The binder covers a surface of the HicA family toxin, from a type II toxin-antitoxin system, where a helix lies beside several strands and their loops. Serines, threonines and histidines line this patch, along with positively charged lysines and arginines.

Target sequence: MNSKIPSVDYDTVIRALRRNGWVVVRQRGSHIRLQKHTVETTLKLTVPAHCPIKRSTLSSSLKQAKLDLDHFLQLLG

Starting design, an 83-residue minibinder: GEEMRKKEFVKYLKEATGGKLSEDEEENISAILDQDLDYAKKNKKSPAEIEKDVEDILDDVVEEYDPKALAKIYEKILKVAKQ

Predicted structure:
């Protein structure tokens, strides 16, 4: 069983990402595009507007966001 | 199963984008497309809605993509949504 990646709605994910410095730049249908400007580069990410986001999808989103799972969990509160 | 579907989406995305996406981007977009597949079936999306969803995500990540690879992704999602 994979109990570490949570099952959460997309708005919860977006809120956590915003706390990590991500900005929503546009929404097209059921996909939300975000960007984060770091000192090295601009990171980009798409989050599907699903309730909930599948754990495997969230896992890959955190990897692309370069956001550690423990840090993400702290951002959820 | 779902792992095989995601591997197929990674393959089609690599073809569609000419290998210009990073592996992390390919995996993430493939996971989103795989979830879109389940969502389209559950919500009985029309063919036009499915095509728009696929085009929307590809338009966000690349300026141009291979129409044949797009068609493969669209057909796979549509086939499952009809079941």
């Amino acid at each position: 069983m994979n109990s570490k990646i949570p099952s959460v709605d997309y708005d919860t994910v977006i809120r956590a990402l915003r706390r990590n410095g991500w900005v929503v730049v546009r929404q097209r249908g059921s996909h939300i595009r975000l960007q984060k400007h770091t000192v090295e580069t601009t990171l980009k990410l798409t989050v599907p507007a699903h309730c909930p986001i599948k754990r495997s999808t969230l896992s890959s989103s955190l990897k692309q966001a370069k956001l550690d799972l423990d840090h993400f969990l702290q951002l959820l509160g | 199963g779902e792992e095989m579907r995601k591997k197929e989406f990674v393959k089609y995305l690599k073809e569609a984008t000419g290998g210009k996406l990073s592996e992390d981007e390919e995996e993430n977009i493939s996971a989103i497309l795989d979830q879109d597949l389940d969502y389209a079936k559950k919500n009985k999306k029309s063919p036009a809605e499915i095509e728009k969803d696929v085009e929307d995500i590809l338009d966000d990540v690349v300026e141009e993509y291979d129409p044949k690879a797009l068609a493969k992704i669209y057909e796979k999602i549509l086939k499952v949504a009809k079941q």

The binder's second helix makes most of the contacts, while its third lies against the target's strands. All structures and binding effects described here are computed by a prediction model, not measured in a laboratory.

The first round tries N28Q in the binder's second helix, where the asparagine hydrogen-bonds to target S60 and S61 and rests against Q64. The modelled interaction gets weaker, so the starting design remains the running best. Glutamine reaches target L45 and the backbone of T46 but gives up the bond to S60; these contacts alone do not explain the decline.

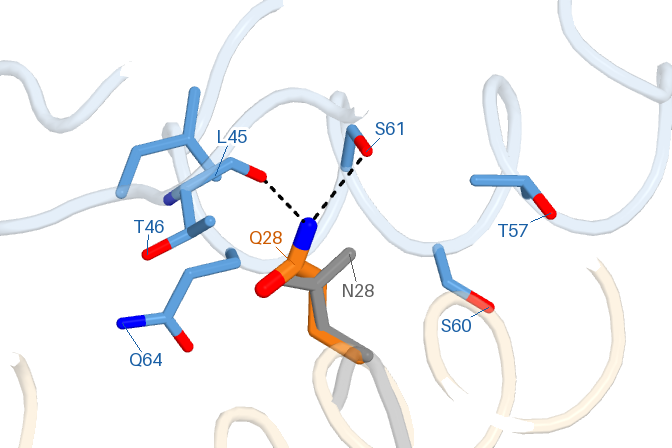
N28Q with target L45, T46, S60, S61 and Q64, showing the old side chain in gray, the new in orange and target residues in blue. Here and below, any dashes link polar atoms that lie close in one sampled model; a bond that most other predictions lack is treated as absent in the text.

Next, D36S shortens a second-helix aspartate that hydrogen-bonds to target H31 and H50. This is predicted to impair binding and is dropped. Serine only grazes H50, and new contacts from the third helix apparently cannot make up for the lost histidine bonds.

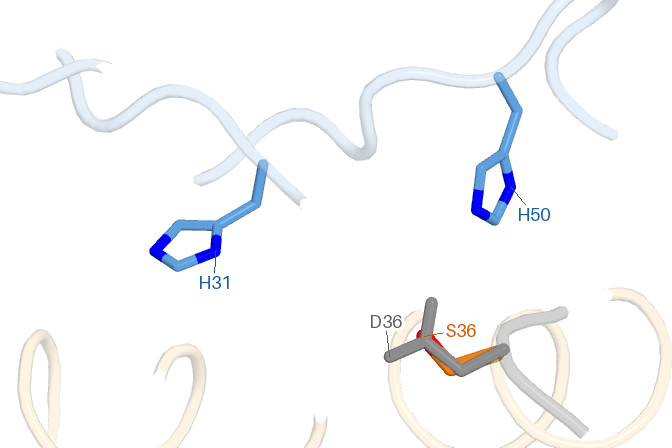
D36S beside target H31 and H50.

Binder A31 sits against target T57 and bonds to it through its own backbone. With A31R, predicted binding is about the same, and alanine stays. The arginine merely brushes target S56, T57 and S60, which offer its charge no acidic partner.

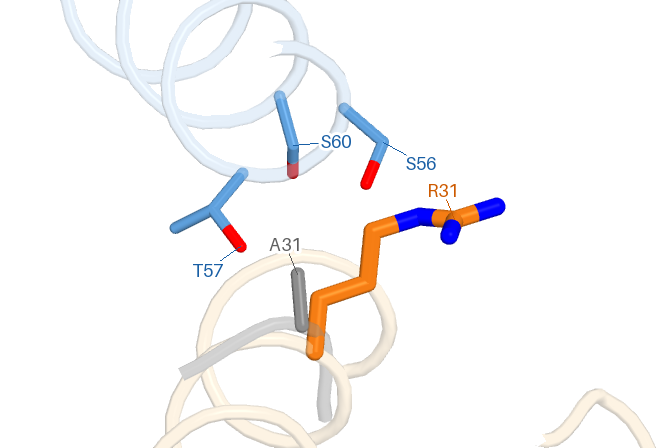
A31R with target S56, T57 and S60.

I32V trims a methyl group from a second-helix residue nestled against target T46 and P48. The variant comes out ahead in the prediction and becomes the running best. Valine keeps both contacts, while binder N28 gains a bond to the target's T46 backbone and binder A31 and D36 lose bonds. The smaller side chain may let the helix settle differently.

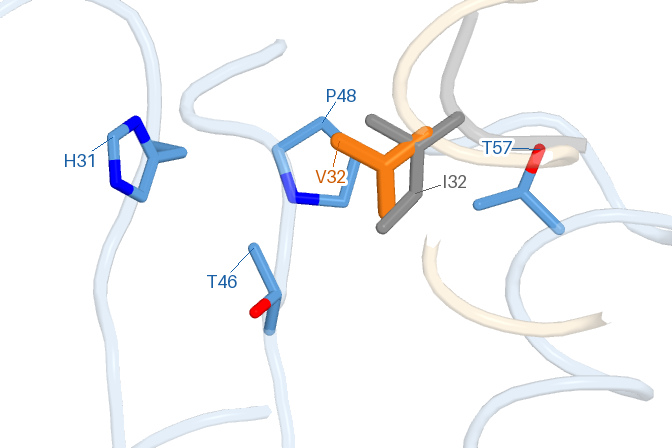
I32V among target H31, T46, P48 and T57.

N28Q now returns alongside V32. Here the asparagine bonds to target S60, S61 and the T46 backbone, and touches Q64. This design is expected to be a stronger binder, and the substitution is kept. Glutamine makes the same contacts as in the first round, including target L45, and binder D36 regains its bond to target H31. Valine may make room for the longer side chain: a substitution's value can depend on its neighbours.

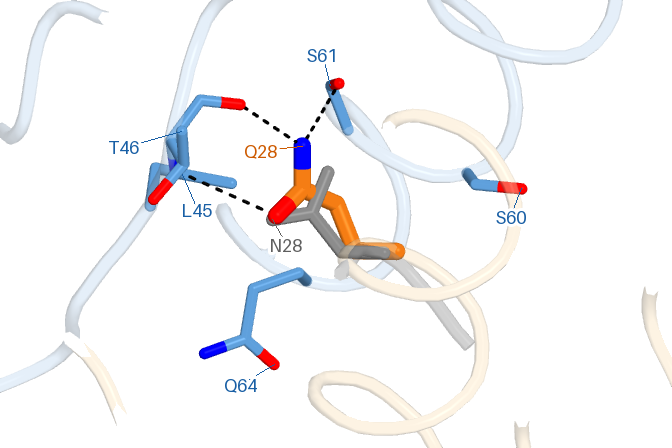
N28Q with target L45, T46, S60, S61 and Q64.

Early in the second helix, D24N neutralizes an aspartate that leans on target K63 and Q64 and forms a salt bridge with the lysine. Modelled binding hardly changes, so the running best stands. Asparagine preserves the packing without the bridge, suggesting that this charge pair is dispensable.

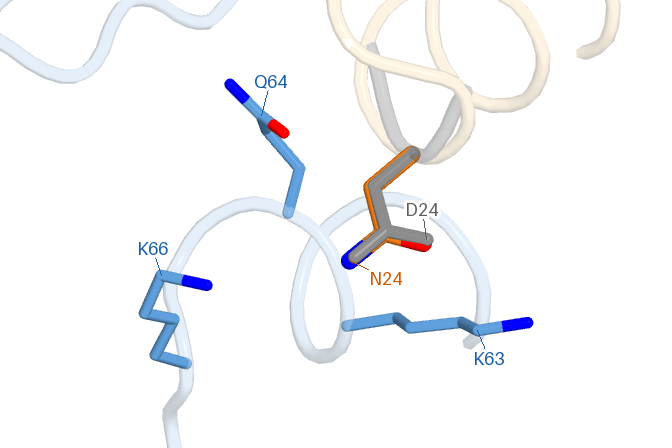
D24N near target K63, Q64 and K66.

Its neighbour E25 pairs with target R33 and meets Q64 through packing and a backbone hydrogen bond. With E25T, the modelled interaction gets much weaker, and glutamate is retained. Threonine bonds to Q64 but loses R33, and the bridges from binder D24 and E27 to target K63 also vanish. The long acidic side chain probably steadies this end of the helix.

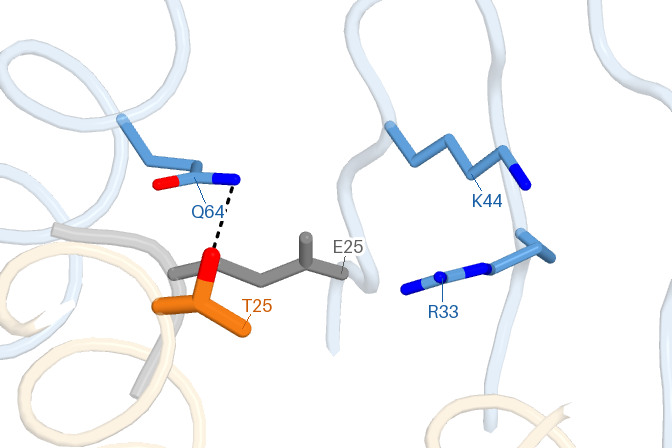
E25T with target R33, K44 and Q64.

D34P replaces a second-helix aspartate that forms a salt bridge with target K54. It is predicted to impair binding severely and is discarded. The model cannot place this variant reliably. Proline removes the charge and lacks the backbone hydrogen a helix needs, so it probably distorts the main binding helix.

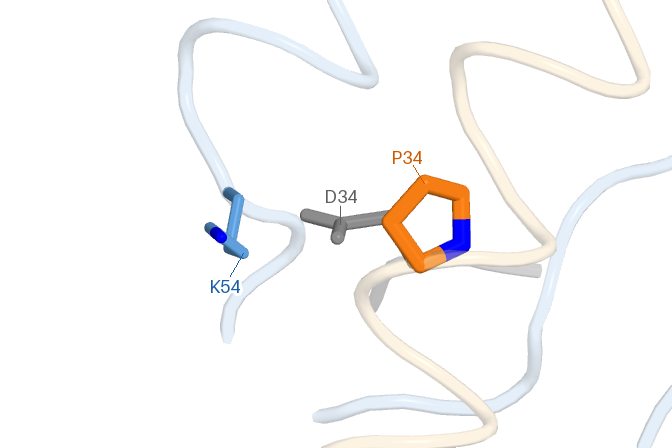
D34P, overlaid on the earlier design's pose, beside target K54.

E27D shortens the second-helix glutamate paired with target K63. The variant comes out level in the prediction and is not adopted. Aspartate loses the bridge and just skims target S60, perhaps at little cost because binder D24 still pairs with that lysine.

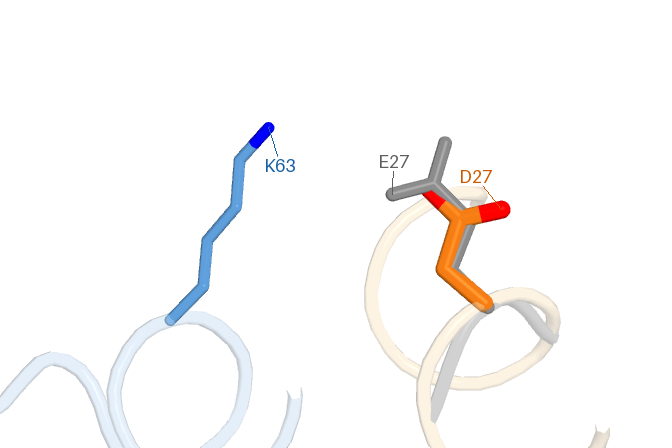
E27D beside target K63.

E27W swaps the same partner of target K63 for a large aromatic ring. Predicted binding is again essentially unchanged, and E27 stays. Tryptophan scarcely reaches target S60, and binder D38 loses its bridge to target K54. Tolerance of such different side chains suggests a peripheral position.

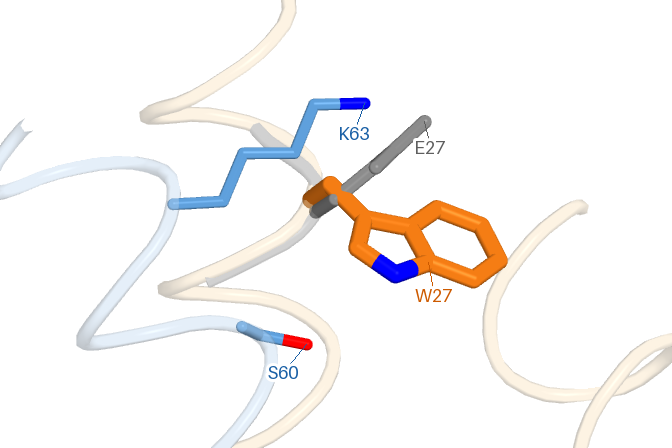
E27W with target S60 and K63.

In the third helix, E63W replaces a glutamate with no consistent target contact. The substitution is predicted to improve binding and joins the running best. Tryptophan makes no lasting contact either, so the contacts leave this gain unexplained.

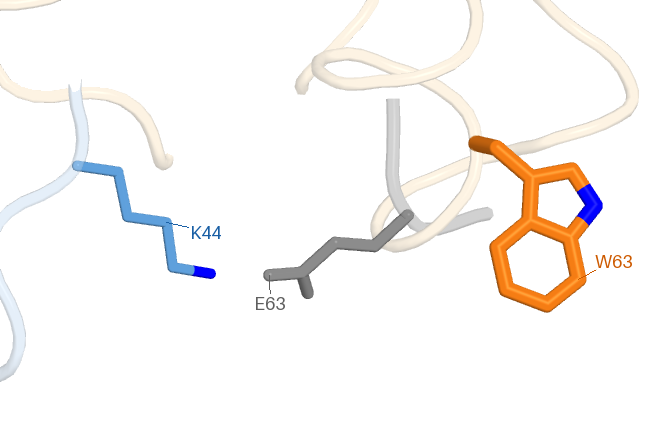
E63W shown with target K44.

D53E lengthens a third-helix residue that lightly touches target S30 and H31. The result is expected to be a weaker binder and is set aside. Glutamate gains a hydrogen bond to S30, but binder A31 loses its bond to target T57, possibly because the new contact shifts the binder.

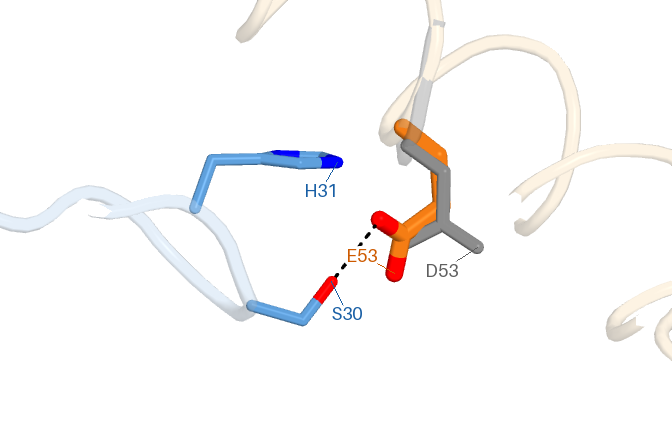
D53E near target S30 and H31.

Back in the second helix, I29L alters a side chain in marginal contact with target R33 and T46. It comes out behind in the prediction, so isoleucine remains. Leucine's contacts are just as faint and do not account for the difference.

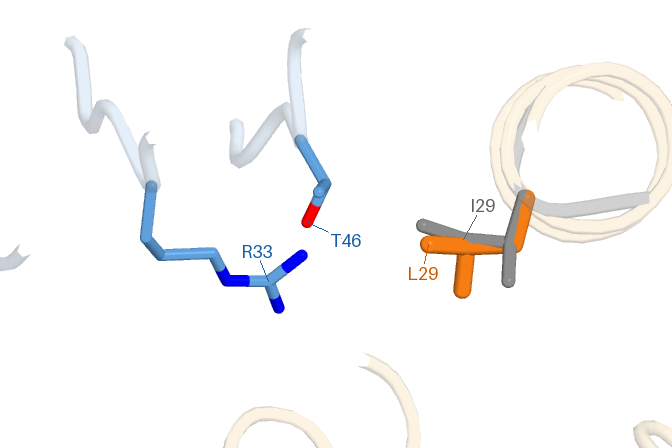
I29L with target R33 and T46.

A31Y puts a ring where the binder's alanine touches and backbone-bonds to target T57. The modelled interaction gets weaker, leaving the running best in place. Tyrosine spreads over target S56, T57 and S60, but the backbone bond disappears, as does the bridge from binder D34 to target K54. The rigid ring may prop the helix away.

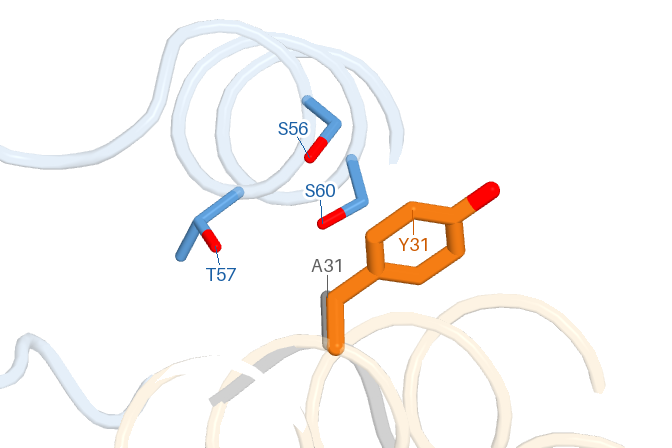
A31Y with target S56, T57 and S60.

Binder Q28 fits among target L45, S60, S61 and Q64, bonding to S61 and the T46 backbone. Substituting it in Q28I is expected to give a far weaker binder, and glutamine stays. No dependable bound arrangement emerges, plausibly because the branched, nonpolar side chain cannot supply those hydrogen bonds.

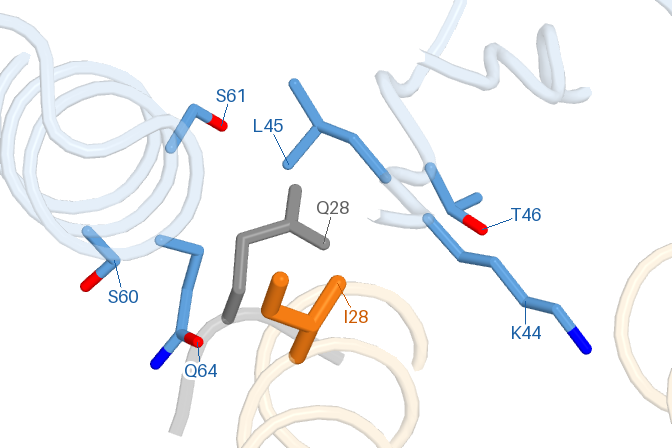
Q28I among target L45, T46, S60, S61 and Q64.

Q35W replaces a second-helix glutamine that lies against target H50 and K54 and bonds to T57 and the backbones of P52 and K54. The variant comes out far behind in the prediction and is rejected. Its placement on the target is uncertain; tryptophan is probably too bulky here and cannot reproduce the amide's bonds to the loop.

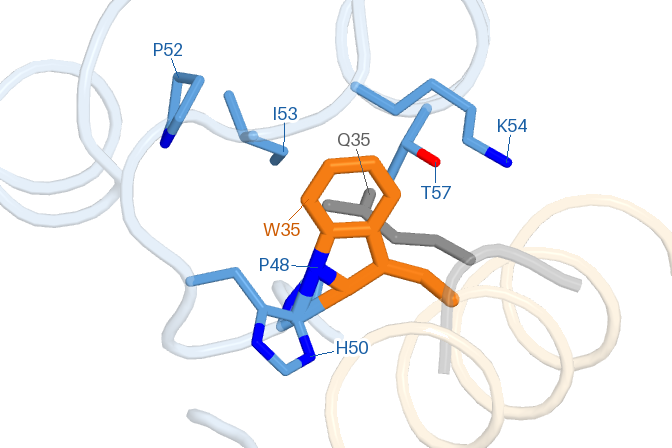
Q35W with target H50, P52, I53, K54 and T57.

D36G removes the binder side chain that hydrogen-bonds to target H31 and H50. It is predicted to impair binding and is not kept. Like serine earlier, glycine retains only a glancing contact with H50, which again points to the histidine bonds as the likely loss.

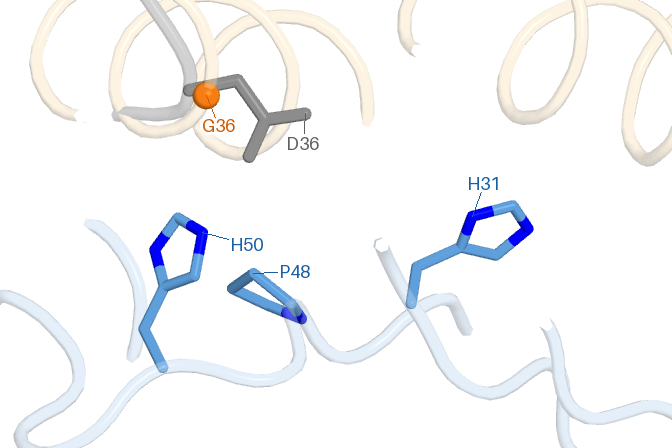
D36G near target H31, P48 and H50.

The best design overall carries I32V, N28Q and E63W, and is expected to be a much stronger binder than the start, with a confidently modelled interface.

Final sequence: GEEMRKKEFVKYLKEATGGKLSEDEEEQISAVLDQDLDYAKKNKKSPAEIEKDVEDILDDVVWEYDPKALAKIYEKILKVAKQ

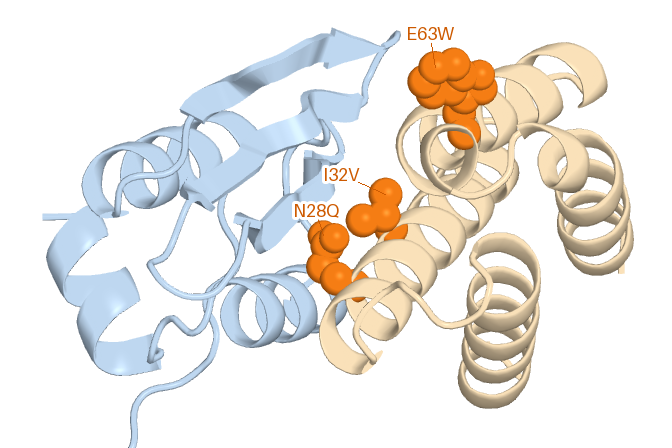
The final complex, with the target pale blue, the binder pale orange and the side chains from N28Q, I32V and E63W as orange spheres.

Against this target, the predictions favor a helix with closely fitted polar side chains. Binder Q28 reaches target S61 and the T46 backbone, binder Q35 holds the target loop around P52 and K54, and binder D36 engages target H31 and H50. A compact valine suits binder position 32, and glutamine at 28 is preferred only with that valine present. Alanine suffices at 31, isoleucine is favored over leucine at 29, and tryptophan at 63 helps for reasons the contacts do not reveal.

Acidic residues complement the target's positive charges, but unequally: binder E25, paired with target R33, appears important, whereas binder D24 or E27 can each lose its charge with little predicted effect. The predictions argue against proline at binder position 34, bulky rings at 31 or 35, a longer acid at 53, and side chains that give up the polar contacts at 25, 28 or 36.